Mutations in a minibinder against an Erythrobacter Rossmann fold protein

The target is a Rossmann fold domain-containing protein from Erythrobacter sp. Its site spans helices, loops and a strand, and includes hydrophobic and basic residues.

Target sequence: MALAQYQVSELPESPLEASAAFFAEHLDAARSVACGGDLLIILPSAGPDHAEWRQAVARDMARDAAPSRVNVIGAGDQAQKETLIRYLADAKGVTGHYSQTND

Starting 84-residue binder: QSESSESERERRRRERAEELIKQAVGFLRFLKKNGISQEGESSEDKEDIVENIMYQILADEGDDRYDADFFKELLKLYEEEMSQ

Predicted structure:
Amino acid sequence: MALAQYQVSELPESPLEASAAFFAEHLDAARSVACGGDLLIILPSAGPDHAEWRQAVARDMARDAAPSRVNVIGAGDQAQKETLIRYLADAKGVTGHYSQTND
Amino acid sequence: QSESSESERERRRRERAEELIKQAVGFLRFLKKNGISQEGESSEDKEDIVENIMYQILADEGDDRYDADFFKELLKLYEEEMSQ
């Protein structure tokens, strides 16, 4: 089964504004995709001050969409992004996870 | 026969749990090997990982109730796999 991708091109730089924007602009669409199967949410690269809200999104959306998997990545390095997408497509035990690529 | 069917169901659940836990731990090792998650980066709480796997299995079985005994079993499997 193919892994659906929901890509977010831009978010505000501060964690509070970024999380607010994600919930306001993307949550409903992402939940709709997750109803149909496994989902990877791809966010812009961000520093560690974004990790908590991003991990909470991954955890809570995965619980909401079970048995669909939902994972989140912060995509900086393109090669690492592509490698993660390939790995996550087949890793049925990986759900509710947030990771940030280098860069 | 019904007892055999229940024992087979328990075996399948356990095999599913072991497979999913191995994949979850394997992913953490994959991230480390590829330099994607460095030490000190906020990674997933092991309890959150295990709880999400529990709900995934239970949802596949048509059950959405929290199962504390199953959670503890999964947490043990996770910790054993991490120690490998």

All structures and binding changes here are computed predictions, not observations. Each variant modifies the incumbent, the best design so far, and its mutations carry forward only where stated. Mutated positions are the binder's, and the residues they contact are the target's.

1. The mutations are F to L at position 27, N to P at 34 and E to D at 44. In helix 1, F27 rests against target L84, Y87, L88, V94 and H97, and N34 grazes Q80; E44 has no stable partner. The predicted binding call is a large loss. No reliable pose emerges, perhaps because leucine underfills the hydrophobic patch or proline distorts the helix.

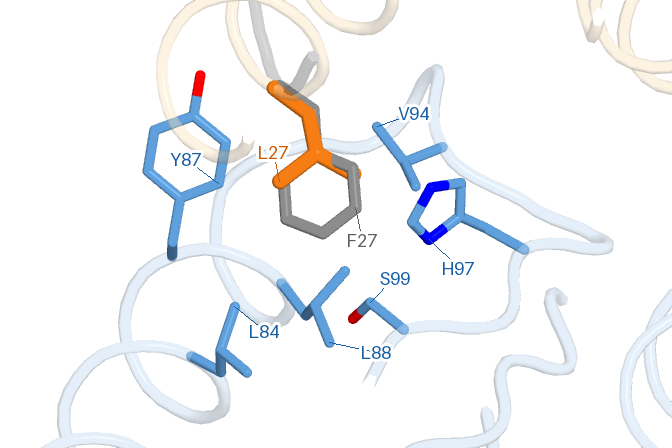
F to L at position 27 near target L84, Y87 and H97, with the old side chain gray, the new orange and the target blue. In every panel, a dashed line is a polar contact in that particular model; the description keeps to bonds found in a majority of the models.

2. The binder's loop takes S to L at position 37, Q to V at 38 and S to R at 42. Only S37 reaches the target, brushing S99. Relative to the incumbent, predicted binding is about the same. None of the replacements finds a lasting partner, which probably explains the result.

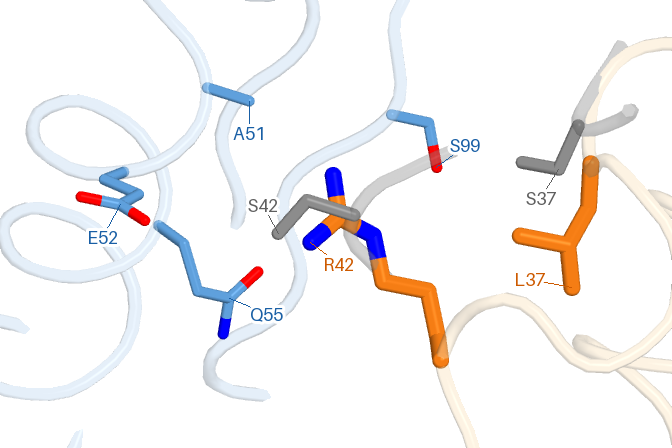
S to L at position 37 and S to R at 42, with target A51, Q55 and S99.

3. This variant pairs S to K at position 37 with Q to K at 56. S37 brushes target S99; Q56, in helix 2, contacts P67 and hydrogen-bonds to the K92 backbone. There is reason to expect stronger binding, and both carry forward. K37 makes a backbone-to-backbone hydrogen bond with target Q100, while K56 bonds to the P67 backbone and lies against P67 and R69. Either attachment could account for the gain.

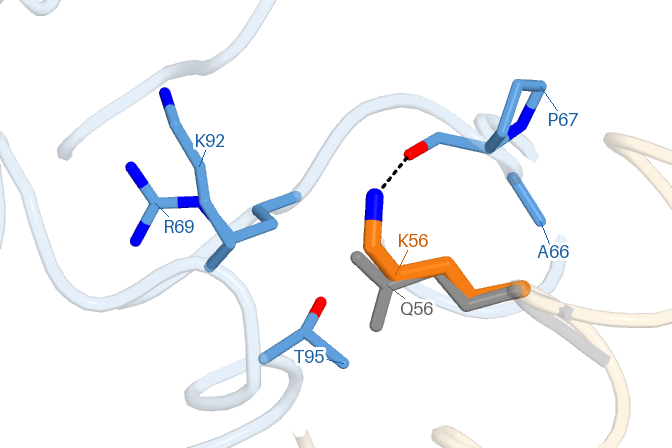
Q to K at position 56, with target P67, R69 and K92.

4. The mutations are L to Y at position 20, Q to D at 23 and D to M at 60. L20 rests on target loop residues K92 and G93, Q23 hydrogen-bonds to their backbone, and D60 meets P67. The model flags an affinity gain, and all three carry forward. Those contacts persist, D23 adds packing against A91 and G93, and binder N52 bonds to the target R59 backbone. Methionine may suit the nonpolar proline ring better than aspartate, though its contribution is not isolated.

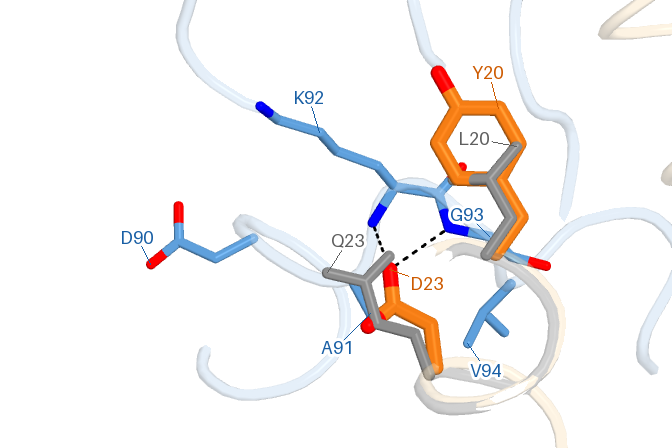
Q to D at position 23 and L to Y at 20, with target A91, K92 and G93.

5. This variant combines Q to I at position 38, E to Q at 44 and A to G at 59. Q38 grazes target H97 and Y98, E44 is unengaged, and A59 sits against A66 and P67. According to the model, binding likely falls sharply. G59 loses both contacts, and binder E51 loses its salt bridge to target R63. Glycine may both leave a gap and loosen helix 2.

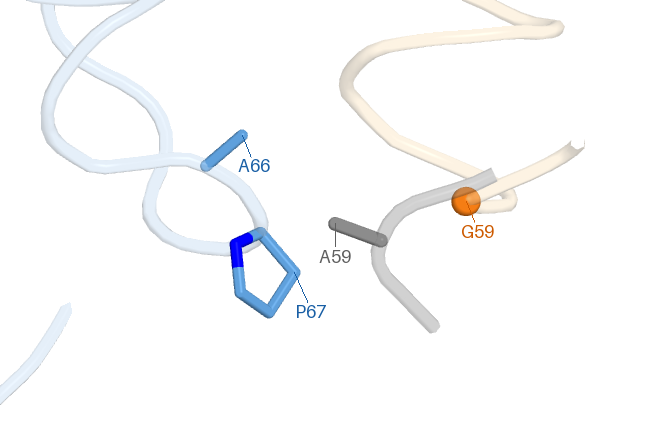
A to G at position 59, with target A66 and P67.

6. The mutations are D to Q at position 23, F to Y at 27 and N to D at 52. D23 holds the target's G93 loop, F27 covers the hydrophobic patch, and N52 hydrogen-bonds to R63 and the R59 backbone. The predicted binding call is essentially no change. Q23 retains the backbone bonds, Y27 keeps the packing and bonds to S99, and D52 forms a salt bridge with R59. These gains may merely offset lost contacts.

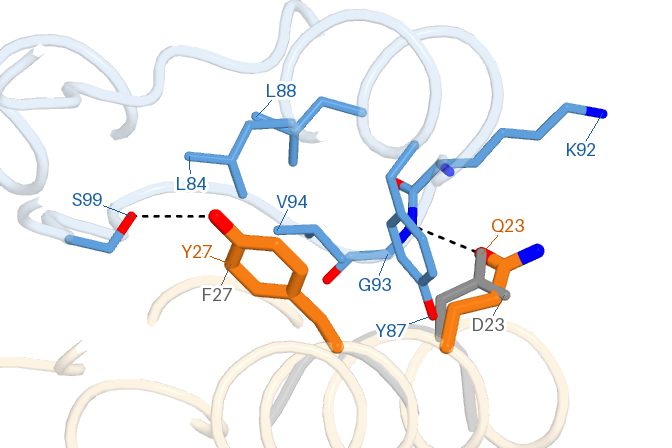
F to Y at position 27 and D to Q at 23, with target Y87, G93 and S99.

7. This variant carries D to G at position 23, A to I at 24 and E to Q at 51. D23 bonds to target K92 and G93, A24 grazes G93 and V94, and E51 pairs with R63. Relative to the incumbent, predicted binding is much weaker. I24 reaches H97, but G23 loses the bonds and Q51 disengages. Lost loop anchoring or crowding by isoleucine could be responsible.

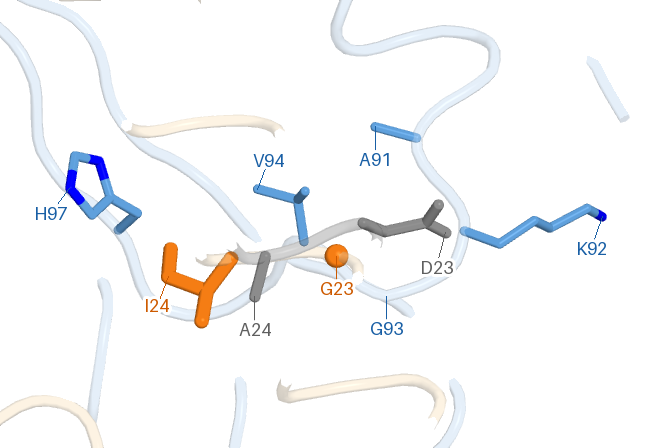
D to G at position 23 and A to I at 24, with target K92, G93 and H97.

8. R to E at position 14 accompanies E to L at 51. R14 has no stable partner; E51 forms a salt bridge with target R63. There is reason to expect similar binding. L51 still lies against R63, suggesting that the charge pair is dispensable.

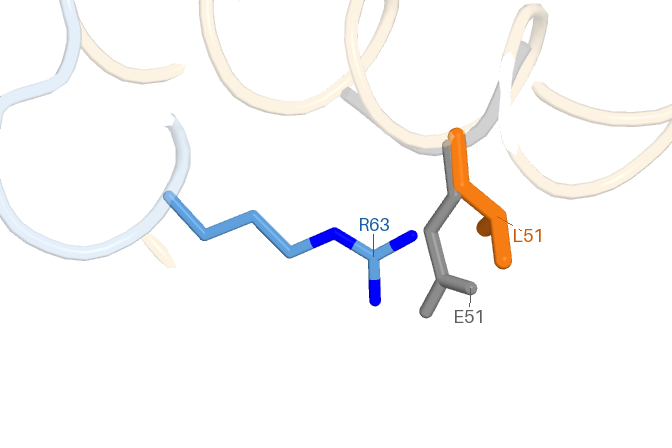
E to L at position 51, with target R63.

9. The mutations are L to V at position 31, N to R at 52 and K to A at 56. L31 skims target L84 and S99, N52 bonds to R59 and R63, and K56 engages P67 and R69. The model flags an affinity loss. R52 gains hydrogen bonds to T95, G96 and H97, but A56 only brushes A66 and P67. Losing the lysine's contacts may outweigh the new bonds.

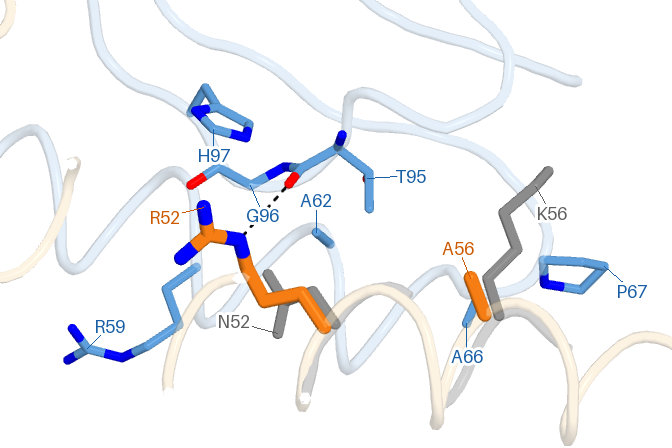
N to R at position 52 and K to A at 56, with target R59, P67 and T95.

10. This variant combines K to L at position 37, Q to H at 38 and M to F at 60. K37 bonds to the target Q100 backbone, Q38 grazes H97 and Y98, and M60 meets P67. According to the model, binding is likely unaffected. F60 preserves nonpolar contact with P67, while L37 loses the backbone bond, which therefore seems nonessential.

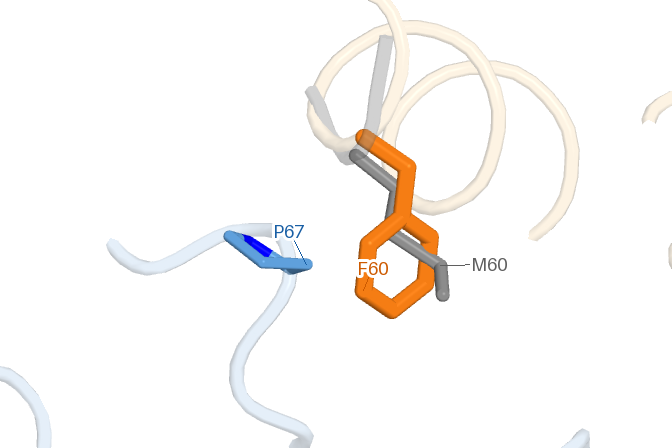
M to F at position 60, with target P67.

11. The mutations are Y to W at position 20, D to T at 48 and Y to N at 55. Y20 rests on target K92 and G93, D48 pairs with R59, and Y55 lies against R63. The predicted binding call is a loss. W20 keeps its contacts, T48 touches R59 without a salt bridge, and N55 scarcely reaches R63. Lost aromatic packing against arginine is one plausible cause.

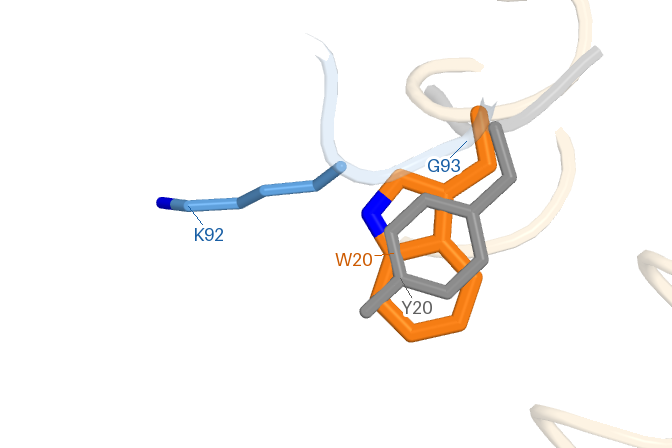
Y to W at position 20, with target K92 and G93.

12. The loop takes G to S at position 35 and G to Q at 40. The G35 backbone bonds to target N102, and G40 skims Q55. Relative to the incumbent, the modelled interaction is neither stronger nor weaker. S35 keeps the bond and Q40 only grazes Q55 and H97, so the added side chains apparently contribute little.

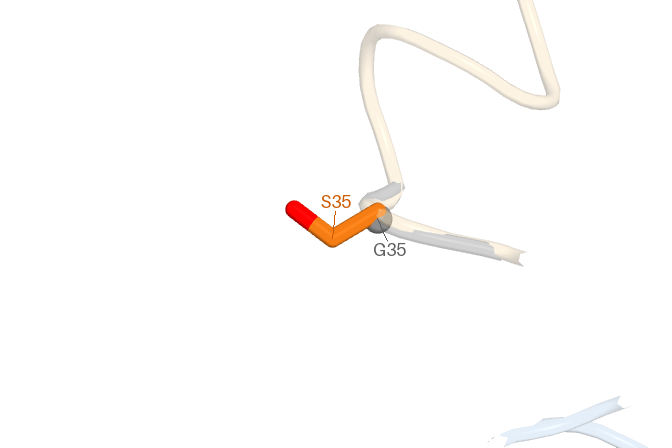
G to S at position 35, with no target residue near enough to show.

13. Helix 1 takes Y to F at position 20 and A to S at 24. Y20 contacts target K92 and G93; A24 grazes G93 and V94. There is reason to expect little change in binding. F20 packs as before and S24 remains peripheral, suggesting that the tyrosine hydroxyl is unnecessary.

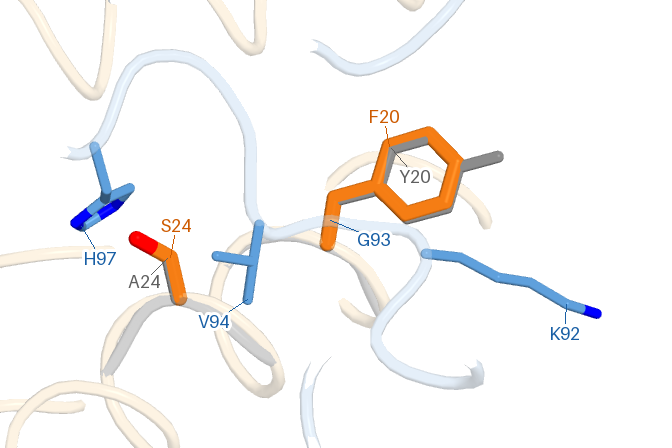
Y to F at position 20 and A to S at 24, with target K92, G93 and V94.

14. F to I at position 30 accompanies G to A at 40. F30 lies against target T83 and Y87, and G40 skims Q55. The model flags no appreciable affinity change. I30 retains only Y87, and A40 has no stable partner. New packing of binder L31 against target L84 may compensate.

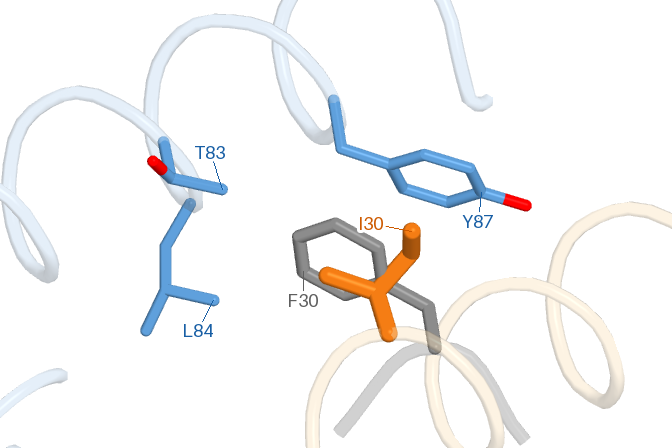
F to I at position 30, with target T83, L84 and Y87.

15. The mutations are Q to F at position 38 and E to R at 51. Q38 grazes target H97 and Y98; E51 pairs with R63. According to the model, binding likely stays level. F38 settles against S99 and R51 disengages, again suggesting that position 51 matters little.

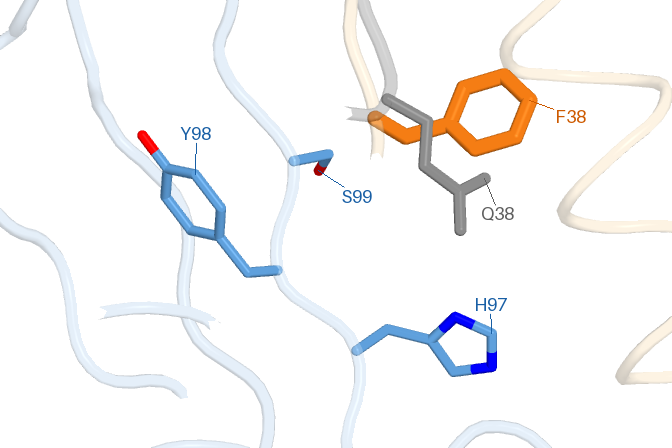
Q to F at position 38, with target H97, Y98 and S99.

16. This variant carries E to R at position 39, D to W at 48 and E to R at 51. E39 contacts target A51 and Y98, while D48 and E51 pair with R59 and R63, respectively. The predicted binding call is little change. R39 adds Q100 packing and a backbone bond to Y98, and W48 stays against R59. The loop's gains may balance the lost salt bridges.

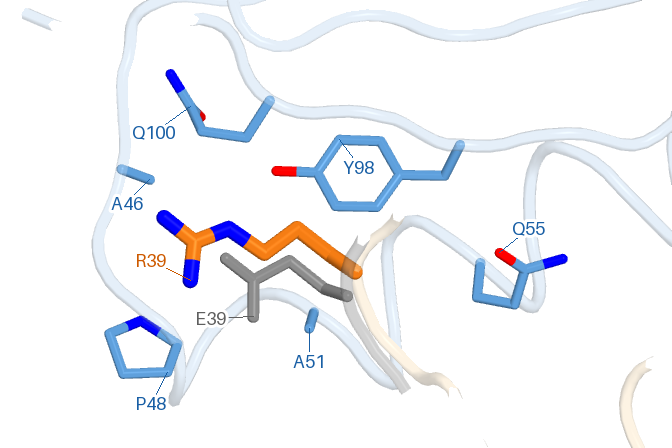
E to R at position 39, with target A51, Y98 and Q100.

17. The mutations are E to F at position 39, G to L at 40 and D to E at 48. E39 contacts target A51 and Y98, G40 skims Q55, and D48 pairs with R59. The model flags an affinity gain, and all three carry forward. F39 fits against A51, Q55, Y98 and Q100, L40 grazes H97, and E48 preserves the salt bridge. The ring's broader packing is a plausible cause, though it is not tested alone.

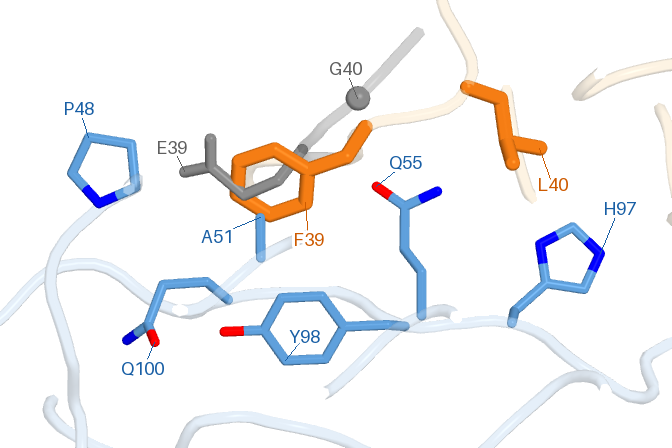
E to F at position 39 and G to L at 40, with target A51, Q55, Y98 and Q100.

The best design is variant 17, which inherits the mutations of variants 3 and 4 and is predicted to bind far better than the starting binder.

Final sequence: QSESSESERERRRRERAEEYIKDAVGFLRFLKKNGIKQFLESSEDKEEIVENIMYKILAMEGDDRYDADFFKELLKLYEEEMSQ

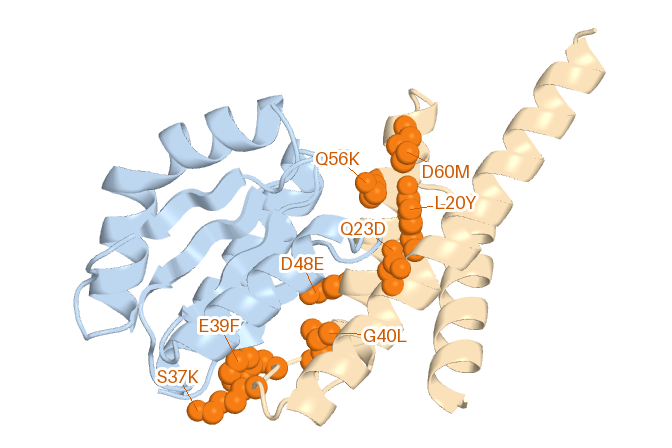
The final complex, with the target pale blue, the binder pale orange and mutated side chains as orange spheres.

The predictions favor an aromatic ring at binder position 27 on the hydrophobic patch around target Y87, with Y or F at 20 and a hydrogen-bonding D or Q at 23 beside target K92 and G93. In the binder's loop, they favor F at 39 against target A51 and Y98. Along helix 2, they favor an acid at 48 for target R59, Y at 55 for R63, and K at 56, A at 59 and M or F at 60 around P67. Binder positions 38 and 51 tolerate varied chemistry. The predictions argue against glycine at 23 or 59, proline at 34, and smaller side chains at 27, 55 or 56, although every preference is inferred from mutations made in combination.